The edge of a β-strand poses a double chemical problem: a binder must satisfy exposed backbone groups while fitting among the side chains around them. At this site on Hfq, an RNA-binding protein from Acidobacteriota, those side chains ranged from polar and charged to aliphatic and aromatic. The binder was a nanobody, numbered sequentially along its chain. All structures and effects described here were computed from models of the interface, not measured.

Target sequence: MENKPAQNIQDSFLNTARKDKTIVTIYLLSGVKLTGRIRSFDKYSVVLDTNNQEQLIFKHAISTVVLPRPAHGADVRHSDAKPVGTTSPATQTTEG

Starting nanobody: QVQLVESGGGLVQAGDSLRLSCAASGRTFSTYPMGWFRQALGKEREFVAVINPGGGSTYYTDSVKGRFTISRDNAKNTVYLQMNSLKPEDTAVYYCARVDALTYRSGIITAIAAYWGQGTQVTVSS

This is the structural model for those sequences.
């Protein structure tokens, strides 16, 4: 039994895209299309990274955020934050 | 639709103050961030200031910090730019906009906005 979804489904969606470094498409209410990776977001805005520029996009202007997710769920362990899992050779050598 | 009309521009001397107003039409003015931008002759339009819908959070380009103050009156659907200690380099056409996004590129900030005012000229002579 999973925990209930977060109260802010939009923030969960954005956070997943940010963590996965997914290239997303953001459509503004004006029809403008923006593409890039989500760097960060808060209550009012989303920061989108594209090549050599950053965009601060106000959530009030966002119509749709589109992610290409067909193969994303195959691997969720892509962070480099894992500790070493091997036994240290220096600690067990002489006890033998 | 949204229409934005700036007013309050003019010719002033360095060190003077000037207050710009931007009247917005539309029922949902209070739910959108609003900004001031300026375009000097031969240059790209650049970011000056932005104010969040509630009026509590403001951001300014470095060259105007401490001199310019953005404010809004949601009951009047109006955003203001108080410009103090004006310098010749502040000379530009000033535009208000309902801001959808800000783009930071090569040290320049520009806006993505569907609704811009017509602009009001501010000229600061030395």
């Amino acid at each position: 039994m999973e925990n209930k979804p977060a109260q802010n489904i939009q923030d969960s969606f954005l956070n997943t895209a940010r963590k996965d470094k997914t290239i997303v498409t953001i459509y503004l209410l004006s029809g403008v299309k923006l593409t890039g990776r989500i760097r960060s977001f808060d209550k009012y805005s989303v920061v989108l990274d594209t090549n050599n520029q950053e965009q601060l996009i106000f959530k009030h202007a966002i119509s749709t955020v589109v992610l290409p997710r067909p193969a994303h769920g195959a691997d969720v362990r892509h962070s480099d934050a894992k500790p070493v899992g091997t036994t240290s050779p220096a600690t067990q050598t002489t006890e033998g | 639709q949204v229409q934005l009309v700036e007013s309050g521009g003019g010719l002033v001397q360095a060190g003077d103050s000037l207050r710009l107003s931007c009247a917005a039409s539309g029922r949902t003015f209070s739910t959108y961030p609003m900004g001031w931008f300026r375009q000097a002759l031969g240059k790209e339009r650049e970011f000056v200031a932005v104010i969040n819908p509630g009026g509590g959070s403001t951001y300014y380009t470095d060259s105007v910090k401490g001199r310019f103050t953005i404010s809004r009156d949601n009951a009047k659907n109006t955003v203001y730019l108080q410009m103090n200690s004006l310098k010749p380099e502040d000379t530009a056409v000033y535009y208000c906009a309902r801001v959808d996004a800000l783009t930071y590129r090569s040290g320049i900030i520009t806006a993505i906005a569907a609704y811009w005012g017509q602009g009001t000229q501010v000229t600061v002579s030395s």

The nanobody's CDR3 ran alongside the target strand, with D100, L102 and Y104 making backbone hydrogen bonds to target F58, L56 and E54, respectively. From CDR1, Y32 and P33 rested against target H60, and P33 also met F58. Each candidate carried edits to the template, the best nanobody so far.

## Candidate 1: Y104V

Y104V was predicted to be tolerated, with no appreciable change in binding. Valine kept the backbone hydrogen bond to target E54 but lost tyrosine's packing against that residue, which suggested that the ring contributed little. The template stayed as it was.

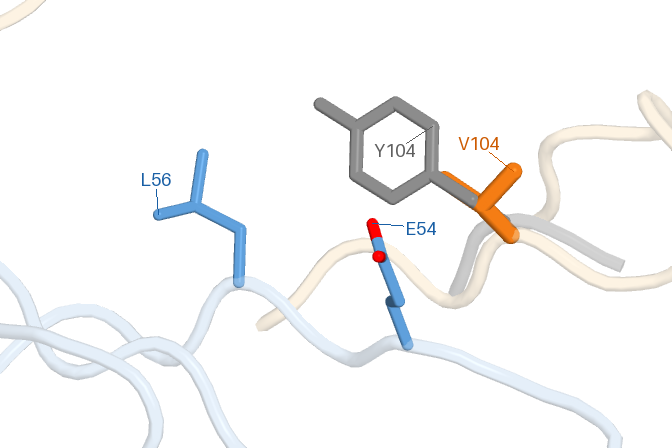
Y104V beside target E54 and L56, with the old side chain in gray, the new one in orange and target residues in blue. Dashes in these pictures mark polar contacts in a single prediction; a bond that most other predictions lack is treated as absent in the text.

## Candidate 2: L102V

L102V was predicted to diminish binding sharply. Leucine had both hydrogen-bonded to target L56 and packed against it; with valine, no reliable complex emerged. The shorter side chain, branched next to the backbone, may have fitted this hydrophobic surface poorly.

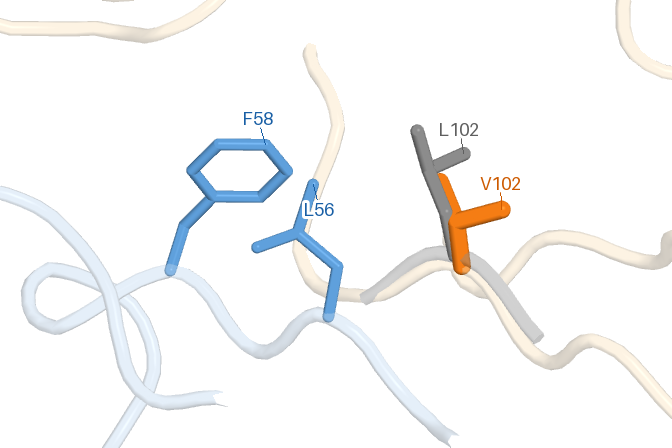
L102V near target L56 and F58.

## Candidate 3: P33L, D100F, Y104T, A114L

Together, P33L, D100F, Y104T and A114L were predicted to be severely damaging. The nanobody's placement became uncertain. Larger side chains at 33 and 100 may have crowded target F58, H60 and A61, although no single edit could be blamed.

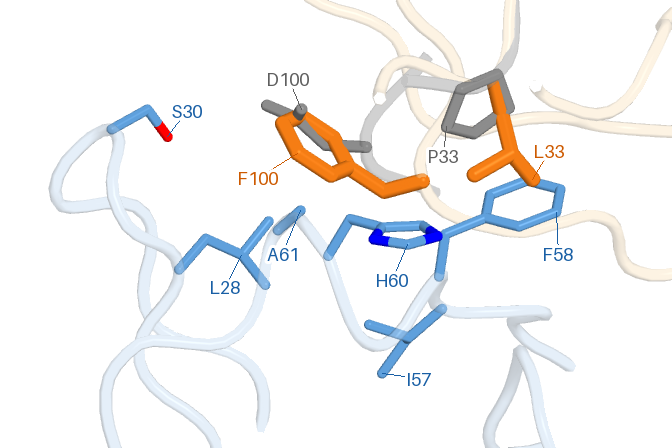
D100F and P33L, superimposed on the template's pose, near target F58, H60 and A61.

## Candidate 4: P33D, N52D, L102W, R105K

The candidate carrying P33D, N52D, L102W and R105K was expected to be a much weaker binder. It found no convincing binding position. Two carboxylates had been introduced near the nonpolar ring of target F58, and a bulky indole beside L56; either could have been costly.

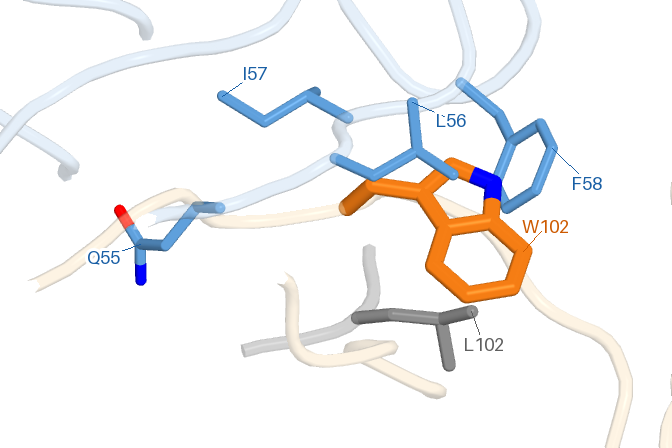
L102W, superimposed on the template's pose, near target L56 and F58.

## Candidate 5: T31V, D100E, L102K, R105G

Combining T31V, D100E, L102K and R105G was predicted to diminish binding greatly. The model gave no dependable interface. Lysine brought a charge to the hydrophobic contact with target L56, and glycine removed the side chain that had met target Q53, but their separate costs were unknown.

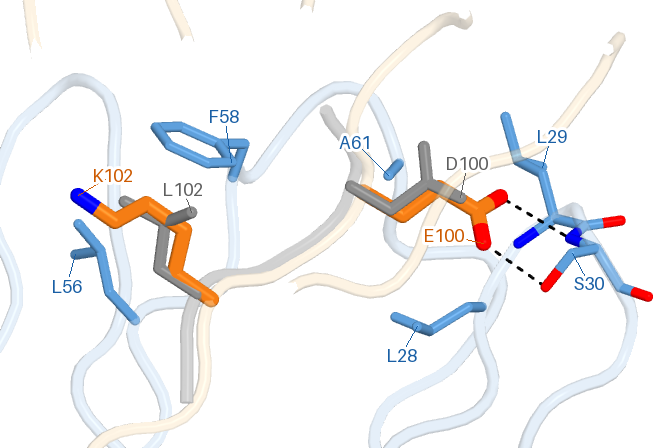
D100E and L102K near target L28, L56, F58 and A61.

## Candidate 6: P53L, D100F, Y104T, I112F

P53L, D100F, Y104T and I112F were jointly predicted to be highly damaging. The complex was again poorly defined. Phenylalanine may have been too large either at 100, beside target A61, or at 112, where isoleucine had nestled against target V32 and L34.

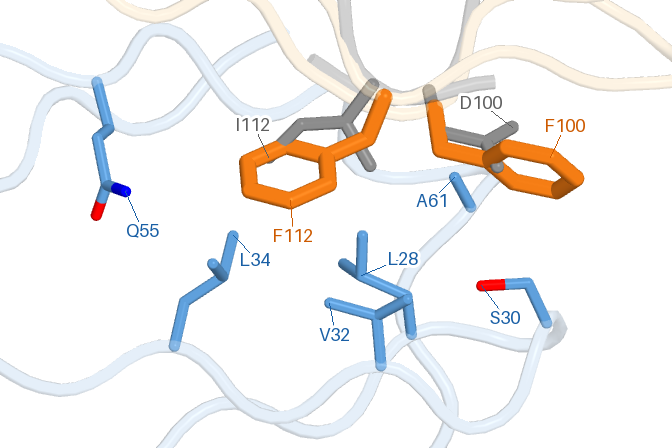
D100F and I112F near target V32, L34 and A61.

## Candidate 7: Y104R

Y104R was predicted to boost binding. Arginine preserved both the backbone hydrogen bond and the packing with target E54, and added a salt bridge to its carboxylate. Since neutral tyrosine and valine had performed alike, the complementary charge was the likely source of the gain. This candidate became the template.

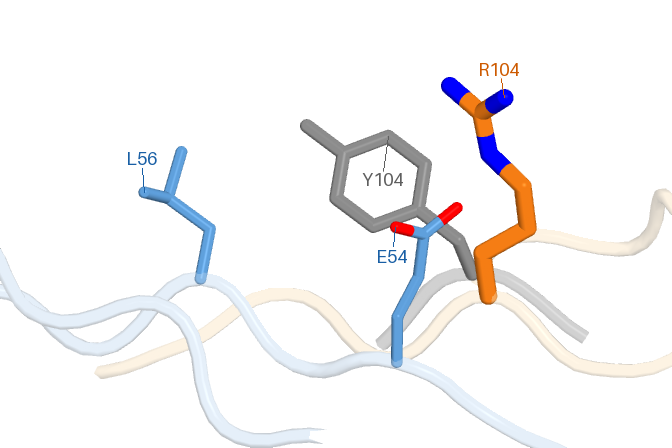
Y104R beside target E54 and L56.

## Candidate 8: T31S, V99F, R104M, R105N

With T31S, V99F, R104M and R105N, the nanobody was expected to be a far weaker binder. Its orientation could not be established. Methionine could not form the salt bridge to target E54, but neutral residues had served at 104 before, so other changes probably mattered too, perhaps the added bulk at 99 against target F58.

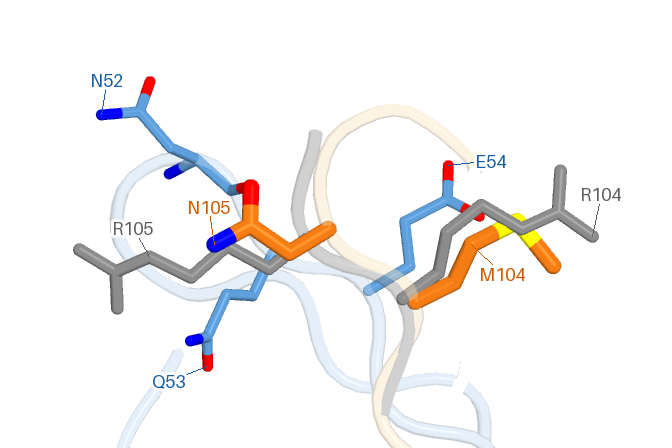
R104M and R105N near target N52, Q53 and E54.

## Candidate 9: P53E

P53E was predicted to leave binding essentially unchanged. This CDR2 proline had made no consistent contact, whereas glutamate reached target Y44. The extra contact brought no evident benefit, and the edit was not kept.

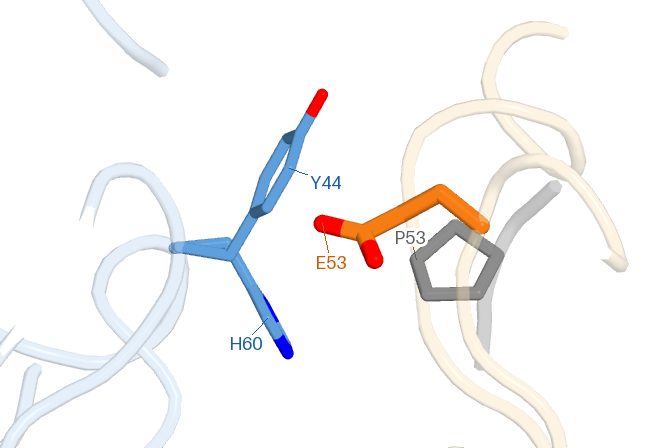
P53E near target Y44 and H60.

## Candidate 10: A101Q

A101Q was predicted to be strongly damaging. Alanine had sat against target I57, and glutamine extended to L34 as well. However, the nanobody's T103 lost its hydrogen bond to target Q55, and its I112 lost contact with target L34. The longer side chain apparently displaced its neighbors from a space suited to a methyl group.

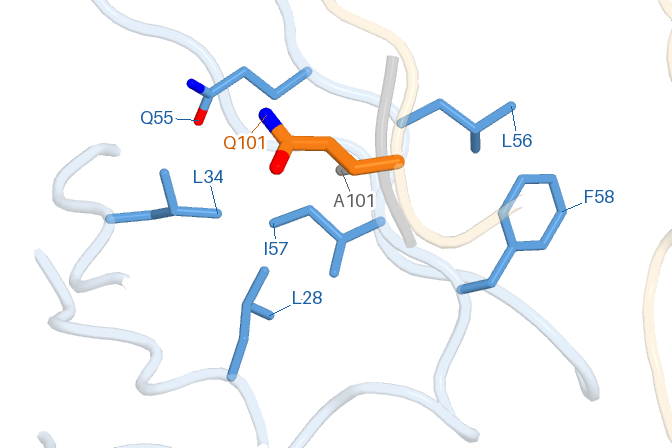
A101Q among target L34, Q55 and I57.

## Candidate 11: L102I

L102I was expected to give a weaker binder. Isoleucine retained the backbone hydrogen bond to target L56 and gained packing on F58, while the nanobody's P53 reached target Y44. These contacts did not explain the decline. Both isoleucine and valine branch at the β-carbon, however, so this position may have preferred leucine's shape.

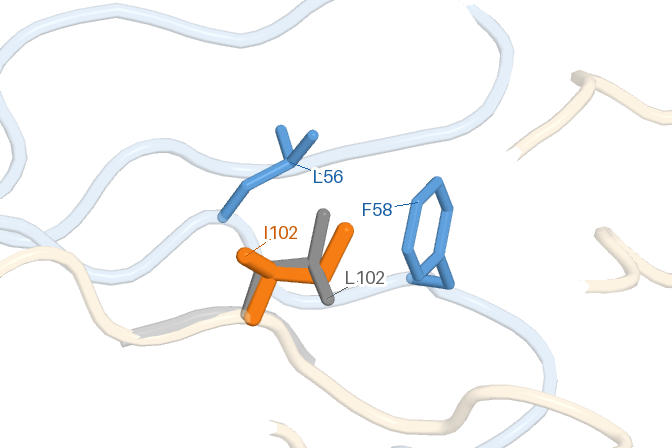
L102I near target L56 and F58, with the template superimposed on the new pose.

## Candidate 12: T31Y, V99I, A101L, R105H

The set T31Y, V99I, A101L and R105H was predicted to diminish binding substantially. I99 added a backbone hydrogen bond to target H60, H105 reached target N52, and L101 spread onto target L34 and Q55. Yet the nanobody's T103 lost its hydrogen bond, and I112 left target V32 and L34. The resemblance to A101Q pointed to crowding at 101, even by a nonpolar residue, though that edit was not isolated.

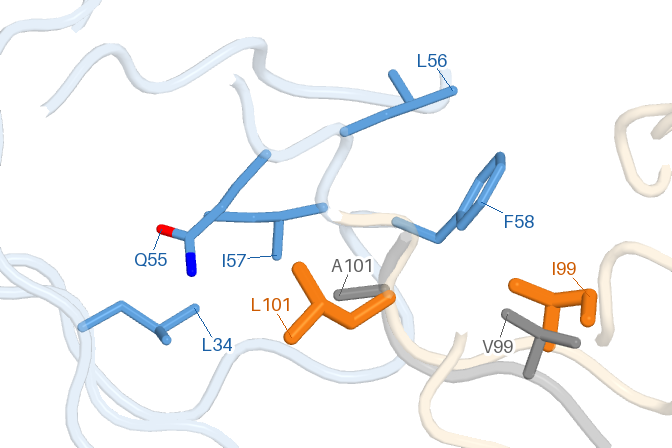
A101L and V99I near target L34, Q55, I57 and F58.

## Candidate 13: Y32F, A101F, L102V, S106F

A far weaker binder was expected from Y32F, A101F, L102V and S106F. No credible pose remained. L102V alone had produced the same result, and a ring in the small space by target I57 may have compounded it.

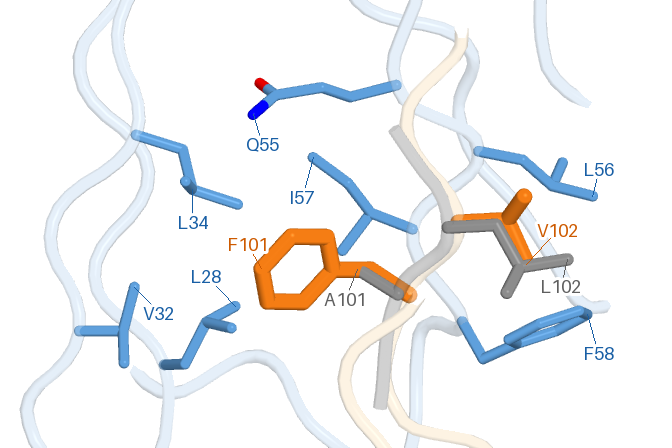
A101F and L102V near target L34, L56, I57 and F58.

## Candidate 14: F29S, N52L, P53L, I108T

F29S, N52L, P53L and I108T were together predicted to be advantageous. In CDR2, N52 had only grazed target F58, whereas leucine packed against the ring. The other three edited residues made no consistent target contact. Elsewhere, the nanobody's R98 gained contact with target H60 and L102 with F58, while V99 stopped packing on F58 and I112 left target V32.

Better hydrophobic cover for F58 was a plausible explanation, but the credit belonged to the group. All four edits entered the template.

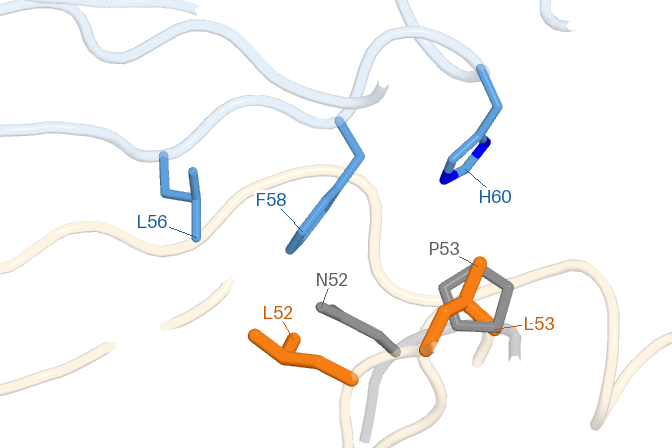
N52L and P53L near target L56, F58 and H60.

## Candidate 15: V99M, A101I, T103A, R105N

V99M, A101I, T103A and R105N were predicted to be very damaging in combination. The binding mode was unresolved. Isoleucine enlarged the residue facing target I57, and alanine at 103 lacked threonine's hydroxyl for hydrogen bonding near target Q55. Either might have unsettled the strand pairing.

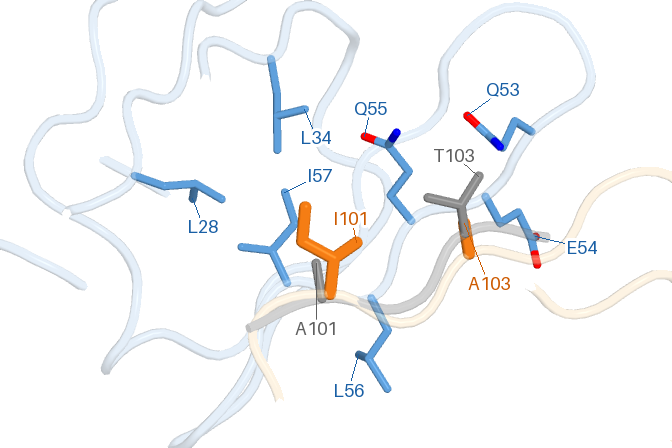
A101I and T103A near target Q53, Q55 and I57.

## Candidate 16: D100M, A101Q, L102E, R104T

Introducing D100M, A101Q, L102E and R104T was predicted to diminish binding drastically. The model could not place the nanobody with confidence. Besides repeating A101Q, this candidate put a carboxylate at the position facing target L56 and F58 and removed the charge paired with E54.

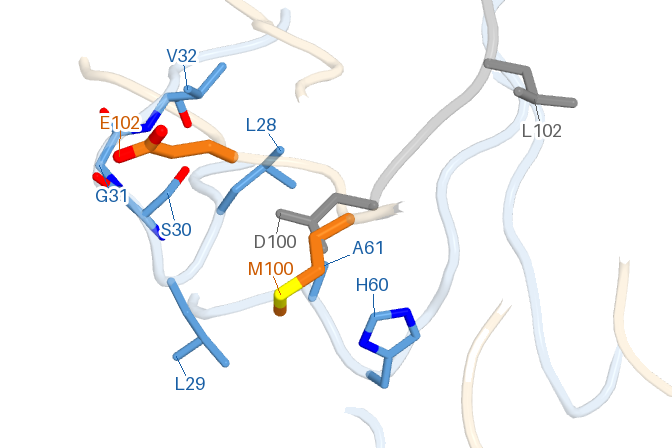
D100M and L102E, superimposed on the template's pose, near target L28, S30 and A61.

## Candidate 17: R98F

R98F was predicted to diminish binding. Arginine had lain against target H60, but phenylalanine made no lasting contact. The nanobody's V99 also lost its backbone hydrogen bond to H60, although I112 regained target V32. Arginine's long, flexible side chain may have helped hold this end of CDR3 in place, and it was retained.

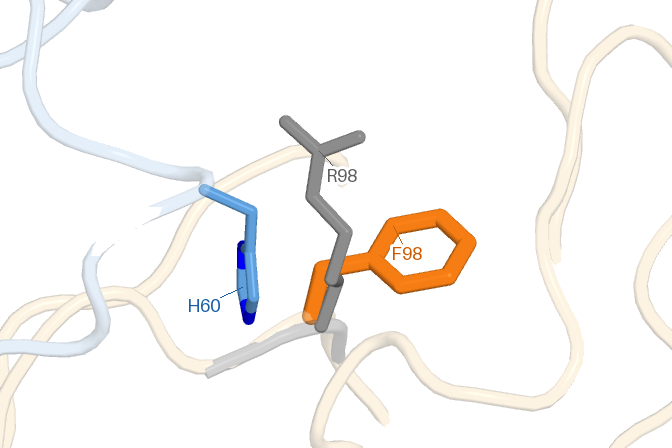
R98F near target H60.

## The resulting nanobody

Candidate 14 was the best overall, carrying F29S, N52L, P53L, Y104R and I108T. It was expected to be a much stronger binder than the starting nanobody, although its modelled interface was only moderately certain.

Final nanobody: QVQLVESGGGLVQAGDSLRLSCAASGRTSSTYPMGWFRQALGKEREFVAVILLGGGSTYYTDSVKGRFTISRDNAKNTVYLQMNSLKPEDTAVYYCARVDALTRRSGTITAIAAYWGQGTQVTVSS

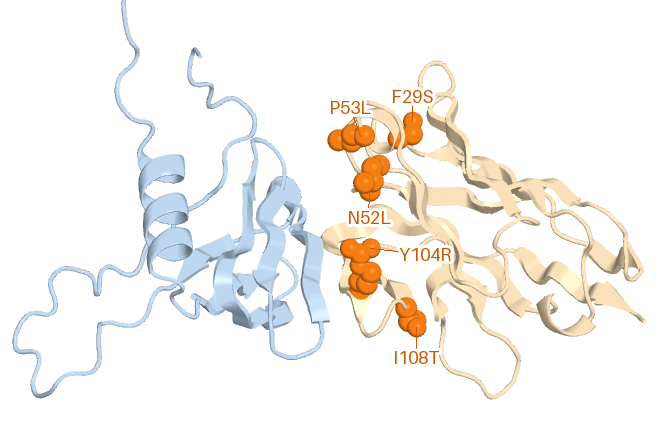
The final complex, with the target in pale blue, the nanobody in pale orange and side chains that differ from the start as orange spheres.

## What the predictions favored

The predictions favored a CDR3 whose residues 100, 102 and 104 paired through the backbone with target F58, L56 and E54. Along that stretch, single edits supported a small alanine at 101 against target I57, leucine at 102 over L56 and F58, and a positively charged arginine at 104 opposite E54. They also supported arginine at 98 beside target H60.

With less direct evidence, the models favored nonpolar P33 and L52 around target F58, T103 hydrogen-bonded to target Q55, and I112 against target L34. They argued against enlarging 101, placing β-branched residues at 102, or changing several CDR3 contact residues at once. New contacts were no guarantee of better predicted binding, especially when they came at the expense of existing ones.